Side-chain recognition between a nanobody and a bacterial thioesterase

The target was the Tol-Pal system-associated acyl-CoA thioesterase, a bacterial enzyme. The site addressed by the nanobody comprised the target's N-terminal strand, neighbouring strands, a short loop and an acidic patch on a helix.

Target sequence: MTHAFAVRVYYEDTDLAGIVYYANYLKFIERGRSEWVRERGIDQGALKAEAGIVFAVRKLEADYLKPAKFDDLVTVTTDLEALGGASLTLRQEVWRGAERLFKARVVLVCLHQTGAPARLPAAVRAALQP

Starting nanobody: EVQLLESGGGLVQPGGSLRLSCAASGRLDSLSYLAWFRQAPGKERELVSEISRGGSTNYADSVKGRFTISRDNSKNTLYLQMNSLKPEDTAVYYCNAIDIENGRRRAYWGQGTLVTVSS

The predicted pose of the binder on its target:
């Protein structure tokens, strides 16, 4: 079973052609990632405030397969593909029912607020394991 | 867990009809989406039709007006009525079910049934 987060497509998400502007898929999958970590007990605000640690996207590869349209109810899925000492790789997809609309491979890195590399805290690392 | 088994494929002449069935081992009315996909030789698997738990249907443009998706929850069976068949409808047809429950998505697939449309 794969983590899923529902998103309704609103007018603000679409362009003049009536389809979701390509960059807005990145916003949809960010919301999915945020809920994925929340359900695993990771409070990103607390992690920043207490340990001075944040996540940043280092790399994103995306395929735009079919358009999402105004008023579509889409599902963002999130799967952990790999977990390193200071990074994680996620596979994220956007679905309309049984149709896959978008897929991405996202590499996140753990950073101190100064911008310097940081290792994943042990508790965070344990929470991210399946 | 849901197991899906397609039947009803076969050889048919252009303009003919077939009805595909997909028997499910679990309750169909608990699944969020039920769908038919097809894969022709050398092509990617494509959505043919889907039906949501609430009964909303969607069809690929290439089959609109010719194919009808339906379900019978009492028999735990999904159907695809295919009319006015064309050679380009030749493919392996797959039953698909999507379960979305408590922030989780899971997909189930059948093994497929071959439909051949030729003169």
């Amino acid at each position: 079973m794969t983590h899923a987060f529902a998103v309704r497509v609103y007018y603000e998400d679409t362009d003049l052609a009536g389809i979701v502007y390509y960059a807005n898929y990145l916003k949809f999958i960010e919301r999915g990632r945020s809920e994925w970590v929340r359900e695993r007990g990771i409070d990103q605000g607390a992690l920043k405030a207490e340990a001075g640690i944040v996540f940043a996207v280092r790399k994103l590869e995306a395929d735009y397969l079919k358009p999402a349209k105004f008023d579509d109810l889409v599902t963002v899925t999130t799967d952990l593909e790999a977990l390193g000492g200071a990074s994680l790789t996620l596979r994220q997809e956007v679905w309309r029912g049984a149709e896959r609309l978008f897929k991405a491979r996202v590499v996140l890195v753990c950073l101190h607020q100064t911008g310097a590399p940081a290792r994943l805290p042990a508790a965070v690392r344990a929470a991210l394991q399946p | 867990e849901v197991q899906l088994l397609e039947s009803g494929g076969g050889l048919v002449q252009p303009g003919g009809s077939l009805r595909l069935s997909c028997a499910a081992s679990g309750r169909l009315d608990s699944l969020s989406y039920l769908a038919w996909f097809r894969q022709a030789p050398g092509k990617e698997r494509e959505l043919v039709s889907e039906i949501s738990r609430g009964g909303s249907t969607n069809y690929a443009d290439s089959v609109k007006g010719r194919f009808t998706i339906s379900r019978d929850n009492s028999k735990n069976t999904l159907y695809l009525q295919m009319n006015s068949l064309k050679p380009e409808d030749t493919a392996v047809y797959y039953c698909n079910a999507i379960d979305i429950e408590n922030g989780r998505r899971r997909a189930y697939w059948g093994q497929g049934t071959l439909v051949t449309v030729s003169s």

All structures and binding effects described here were predicted by computation, and none was measured. Residues are numbered sequentially along each chain, without an antibody numbering scheme.

The first step combined S32D in the nanobody's CDR1 with G103R in CDR3. Ser32 had no stable target contact, while Gly103 formed a backbone hydrogen bond with target Ala4. The variant outperformed the start in silico and became the parent sequence. Arg103 kept that bond and added a salt bridge to target Glu39, whereas Asp32 made no steady contact. The new charge pair was the likelier cause, although neither substitution was tested alone.

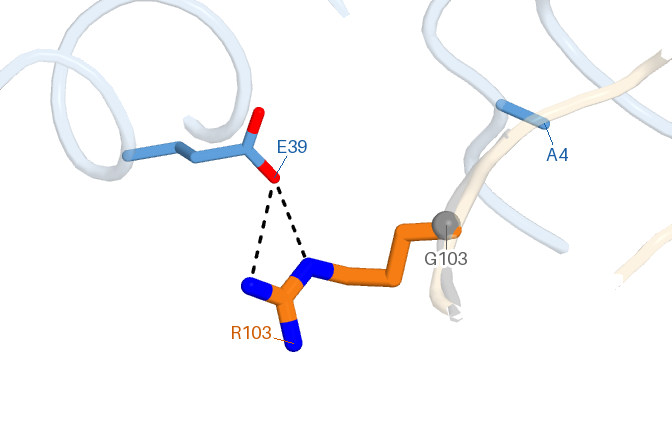
G103R is shown with target Ala4 and Glu39, the old side chain in gray, the new in orange and the target in blue. Only one of the repeated predictions is pictured each time, with dashes for its possible hydrogen bonds; the description keeps to bonds found in a majority of the models.

Next came R104Y and R105P. Arg104 had rested against target Met1 and paired with Glu39. Arg105 had formed a backbone hydrogen bond with target Thr2, lain against Thr77 and Trp95, and bonded to the Gly97 backbone. Predicted binding was far weaker, and no reliable complex emerged. Proline lacks an amide hydrogen and tyrosine a positive charge, so both backbone pairing and the salt bridge may have suffered.

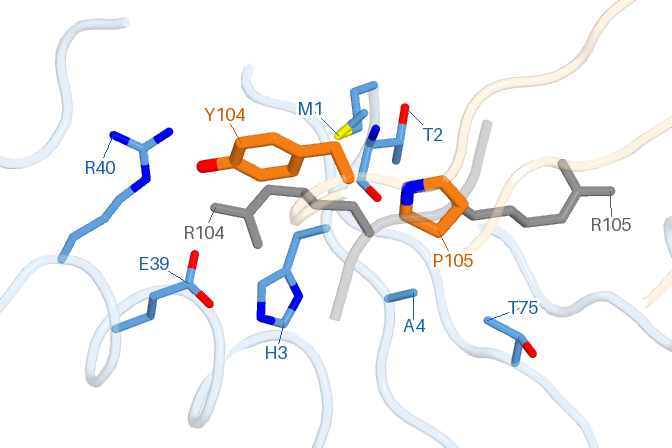
R104Y and R105P are overlaid on the parent pose near target Met1, Thr2 and Glu39.

R104M and R105Y replaced the same arginines, which reached target Glu39 and Trp95 respectively. This pair scored far below the parent sequence and could not be placed with confidence. Both new residues retained an amide hydrogen, suggesting that the arginine side chains themselves mattered.

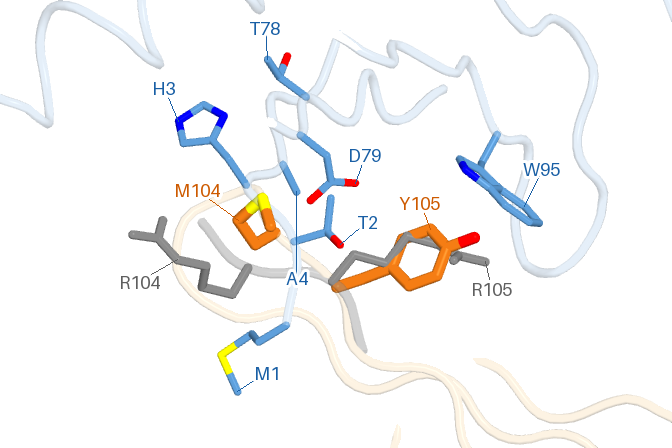
R104M and R105Y are overlaid on the parent pose beside target Met1, Thr2 and Trp95.

R105Y was then paired with Y33L, altering two residues that touched target Gly97. The variant underperformed heavily in silico, leaving its orientation uncertain. Keeping Arg104 was therefore not enough to preserve the modelled interface.

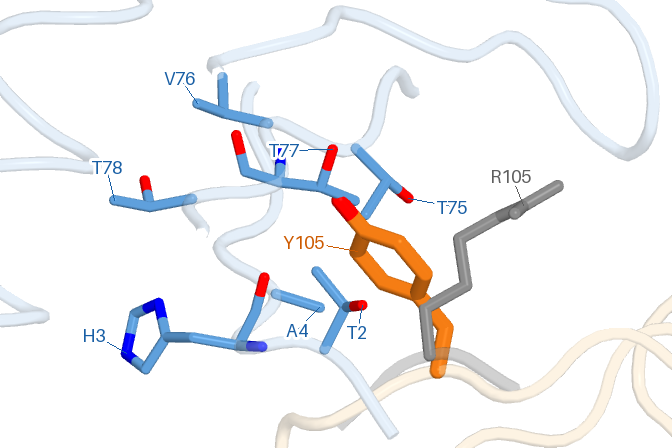
R105Y is superimposed on the parent pose near target Thr2, Thr75 and Thr77.

The fifth step introduced R103Y and R105K, at the salt bridge to target Glu39 and the contact with Trp95 and Gly97. It was predicted to impair binding severely, and gave no dependable contacts. Lysine keeps the charge but lacks arginine's flat, multiply hydrogen-bonding guanidinium group; that difference, the lost charge at 103, or both could have been responsible.

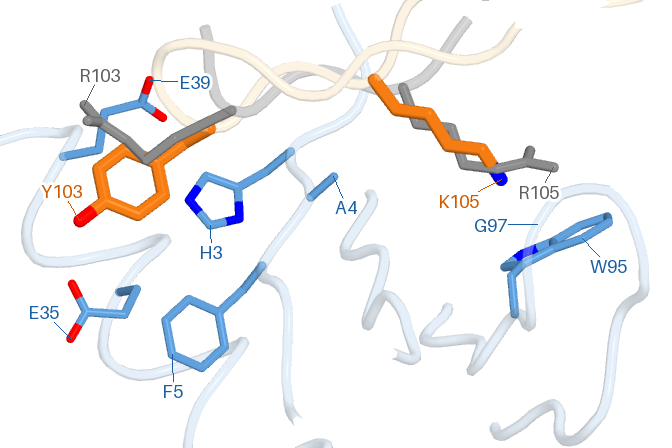
R103Y and R105K appear with target Ala4, Glu39, Trp95 and Gly97.

Y33L and R103K changed the ring lying on target Gly97 and the arginine paired with Glu39. The variant scored below the parent sequence. Leu33 touched target Gly97 and Ala98, and Lys103 kept the backbone bond to Ala4, but its salt bridge was absent, as was the contact of binder Leu47 with target Glu99. Lysine's shorter reach may have contributed. Because a defined complex survived Y33L here, R105Y seemed the likelier source of the large loss when those two were combined.

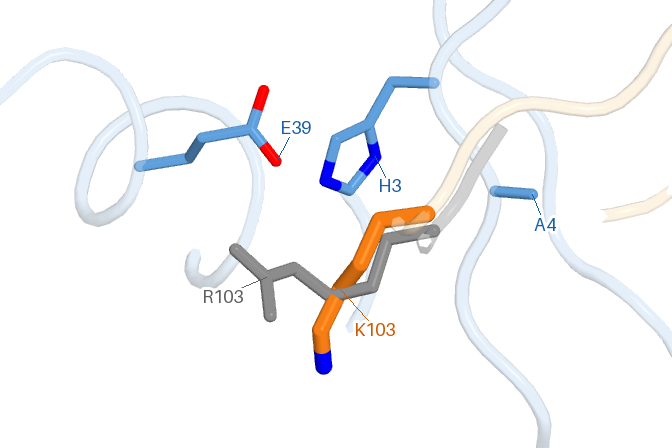
R103K appears beside target His3, Ala4 and Glu39.

In the seventh step, E50L replaced a CDR2 residue hydrogen-bonded to the backbone of target Ala98, and R104D replaced a partner of Met1 and Glu39. Predicted binding was much weaker, with no trustworthy geometry. Leucine's side chain cannot form hydrogen bonds, and aspartate would probably repel target Glu39.

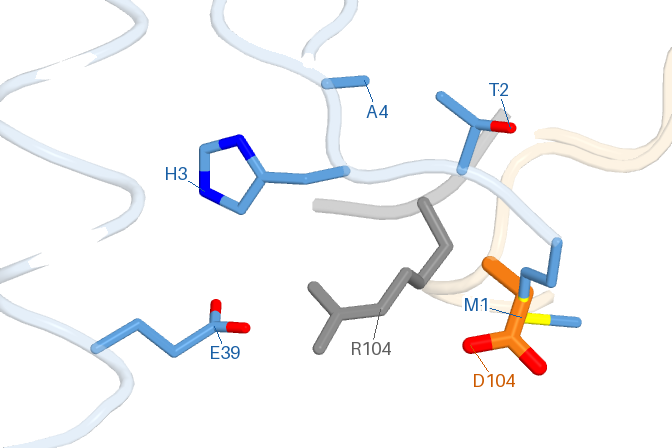
R104D is overlaid on the parent pose near target Met1 and Glu39.

N96R and I100L altered CDR3 residues that only grazed target Ala98 and Thr75, respectively. The design fell far below the parent sequence in silico and had no settled placement. Such light contacts did not explain the loss; a disturbed loop shape was one possibility.

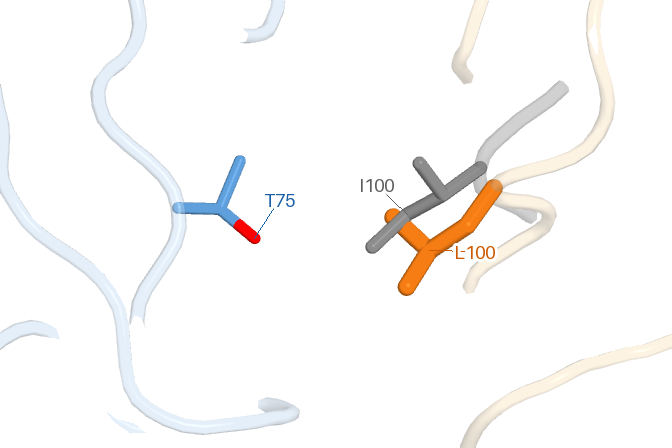
I100L is superimposed on the parent pose beside target Thr75.

I98F enlarged a residue resting on target Ala98, while R105Y again replaced the arginine on Thr77 and Trp95. A large impairment of binding was predicted, and the new contacts were unresolved. Either aromatic ring may have fitted poorly near the target's loop.

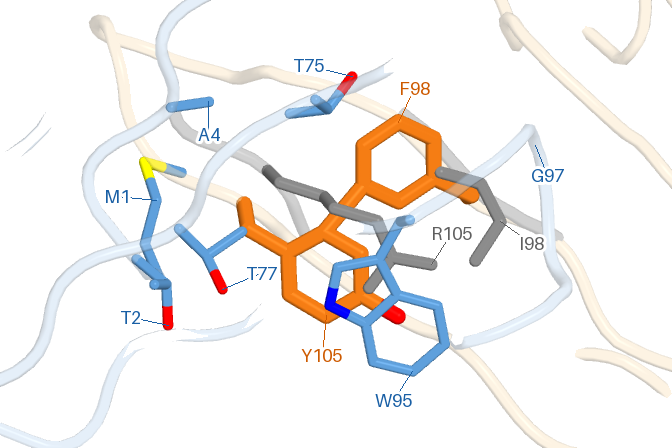
I98F and R105Y are overlaid on the parent pose near target Thr77, Trp95 and Gly97.

The tenth step made R103N and R105V, at the positions whose backbones paired with target Ala4 and Thr2. It underperformed by a wide margin in silico, without a convincing complex. These short, neutral side chains presumably could not reach target Glu39 or Gly97.

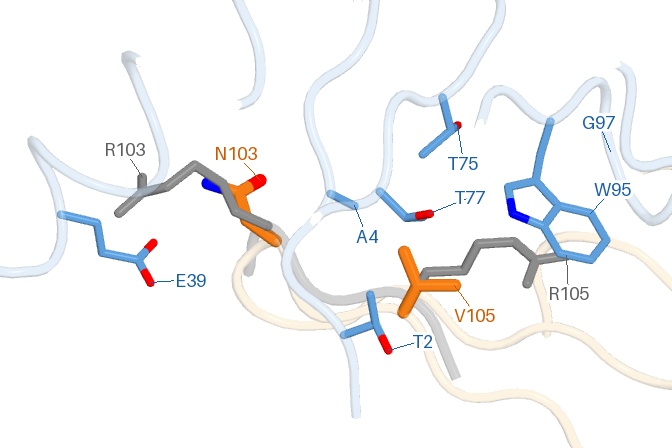
R103N and R105V are set on the parent pose with target Thr2, Ala4, Glu39 and Gly97.

N96D, at a glancing contact with target Ala98, was next combined with R105Y, at the contact with Trp95 and Gly97. Predicted binding was far weaker and the docking uncertain. Tyr105 had now fared badly with several different partners, which pointed to it as a common cause and left Asp96 hard to judge.

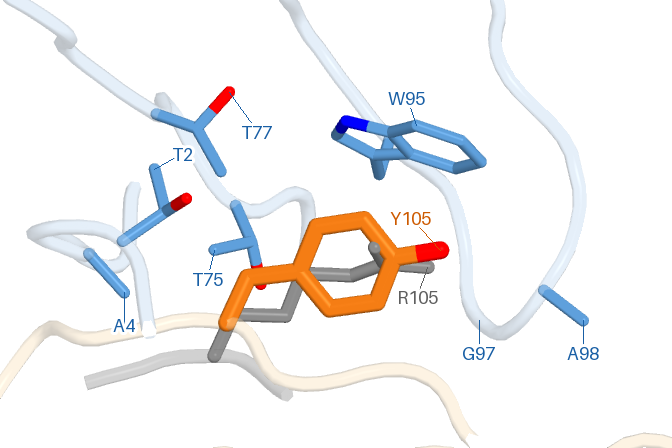
R105Y is overlaid on the parent pose near target Trp95, Gly97 and Ala98.

Y33R and R104S exchanged the ring on target Gly97 and the arginine spanning Met1 and Glu39. The result scored far below the parent sequence, with no reliable arrangement. Serine was probably too small to replace that packing and offered no charge, though Arg33 may also have been unfavourable.

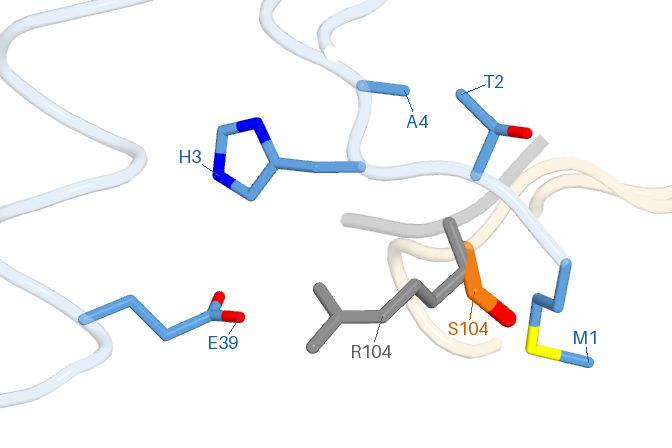
R104S is superimposed on the parent pose beside target Met1 and Glu39.

R103N was then tried with R105F, removing arginines that met target Glu39 and Trp95. The substitutions were predicted to impair binding greatly, and no clear binding mode remained. Phenylalanine could in principle stack on tryptophan, but it could not donate the hydrogen bond to target Gly97.

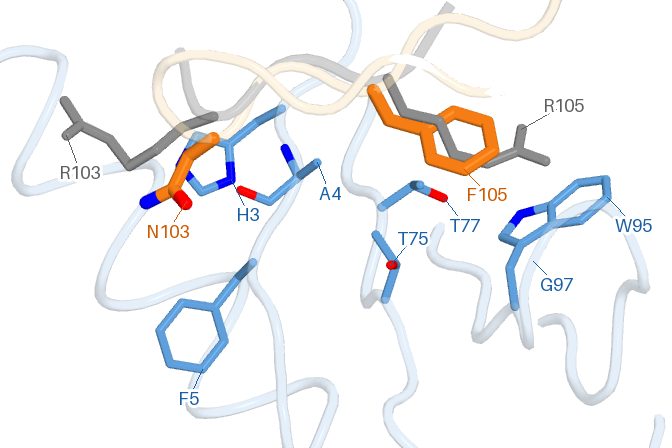
R103N and R105F appear with target Ala4, Thr77, Trp95 and Gly97.

The fourteenth step, I98L with I100T, changed one isoleucine lying against target Ala98 and another brushing Thr75. Predicted binding was much weaker, and the model settled on no dependable complex. Although chemically modest, these substitutions altered branching and polarity, which may have helped to shape CDR3.

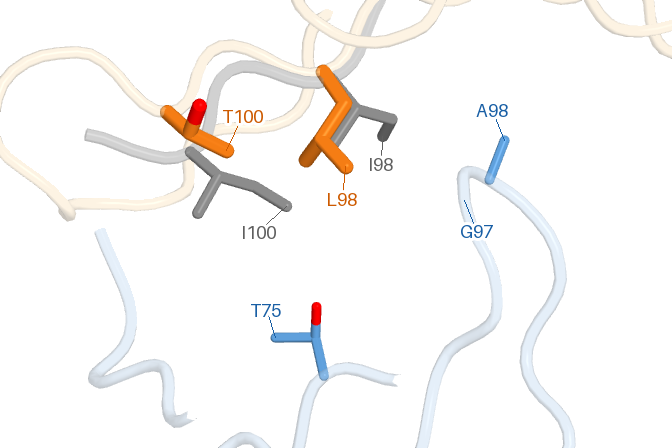
I98L and I100T are overlaid on the parent pose near target Thr75, Gly97 and Ala98.

E50V and R105W replaced side chains that hydrogen-bonded to the target backbone at Ala98 and Gly97. In silico the pair badly underperformed the parent sequence and lacked a well-defined position. Added hydrophobic surface apparently did not compensate for polar recognition of this loop.

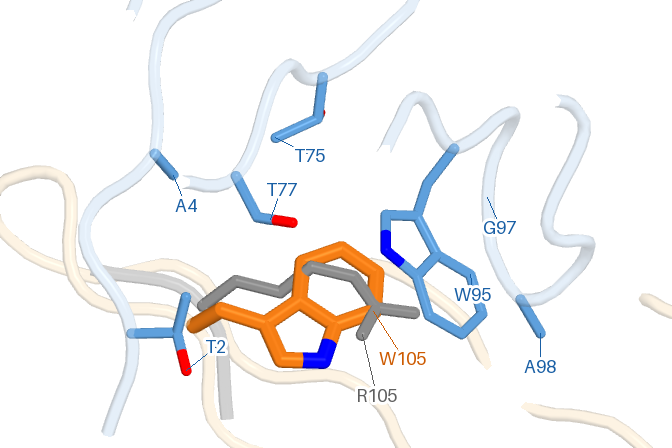
R105W is set on the parent pose beside target Trp95, Gly97 and Ala98.

E101R and A107S changed two CDR3 residues with no persistent target contact. This variant scored above the parent sequence and replaced it. Neither new residue engaged the target steadily, so contacts did not explain the gain. A more positive loop may have suited the acidic site, or its conformation may have benefited, but the two substitutions were not separated.

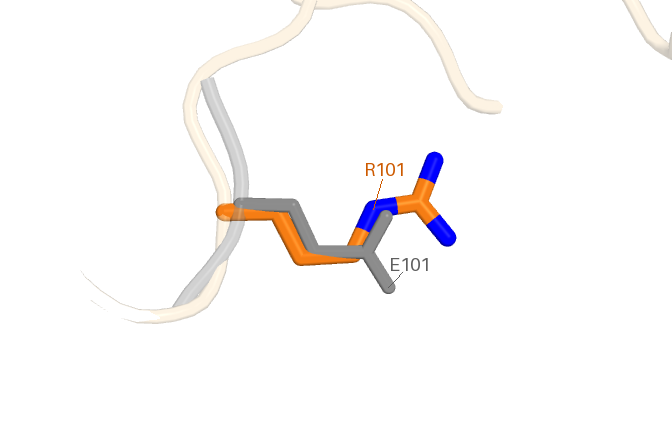
E101R is shown with no target residue close enough to draw.

On this background, L31M in CDR1 and S56R in CDR2 altered residues lacking stable contact with the target. Predicted binding was essentially unchanged, and the parent sequence was retained. Neither replacement formed a lasting contact, consistent with positions outside the interface.

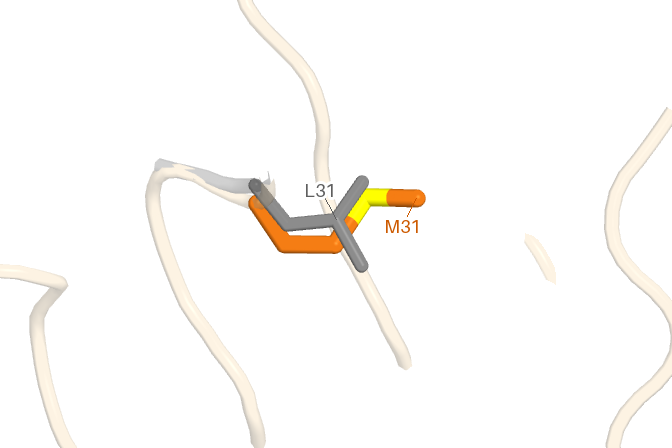
L31M is shown without any nearby target residue.

S56R was also combined with N58Y, at another CDR2 position that made no steady contact. The variant scored about level with the parent sequence and was not carried forward. Neither new side chain engaged the target consistently, and although binder Glu50 gained a contact with target Gly97, it brought no evident benefit.

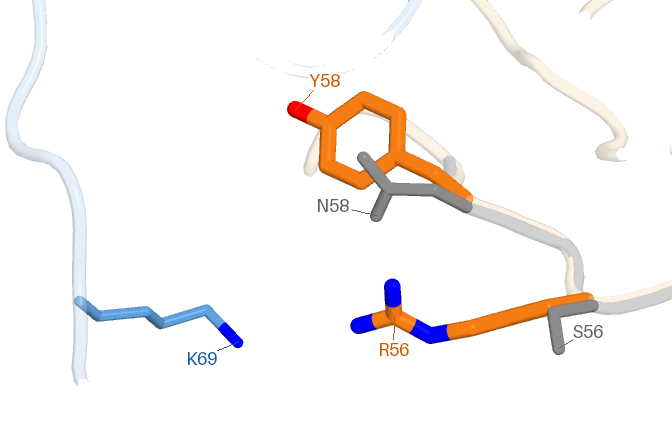
S56R and N58Y appear with target Lys69.

The best design overall carried S32D, E101R, G103R and A107S. Its predicted binding was far stronger than that of the start, and its interface was modelled with moderate confidence.

Final nanobody: EVQLLESGGGLVQPGGSLRLSCAASGRLDSLDYLAWFRQAPGKERELVSEISRGGSTNYADSVKGRFTISRDNSKNTLYLQMNSLKPEDTAVYYCNAIDIRNRRRRSYWGQGTLVTVSS

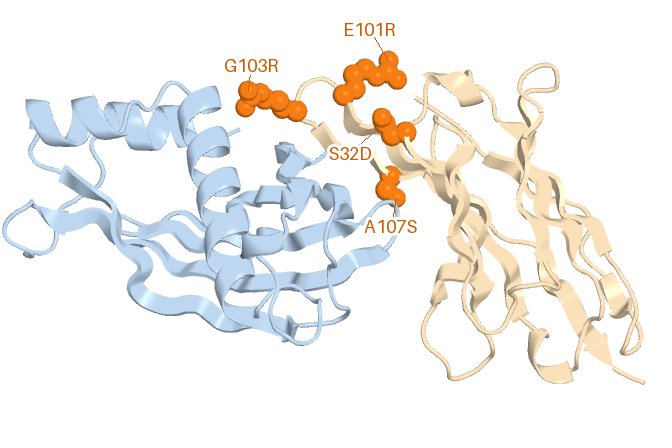
The final complex is shown with the target in pale blue, the nanobody in pale orange and the substituted side chains as orange spheres.

The predictions favoured a CDR3 that paired its backbone with target Thr2 and Ala4 and presented arginines at 103, 104 and 105. Arg104 joined packing on target Met1 to a salt bridge with Glu39, and binder Arg106 also covered Met1. Arg105 combined packing on target Thr77 and Trp95 with a bond to Gly97. Arginine was preferred at 103, although its salt bridge did not persist in the final model. Around the target's Gly97 to Glu99 segment, the favoured binder retained Tyr33, Phe37, Leu47 and Ile98 for packing and Glu50 for hydrogen bonding.

The predictions argued most strongly against replacing Arg104 or Arg105, and also against disturbing Asn96, Ile98 and Ile100, though paired substitutions left individual contributions uncertain. They favoured keeping that core intact while adding positive charge nearby in CDR3.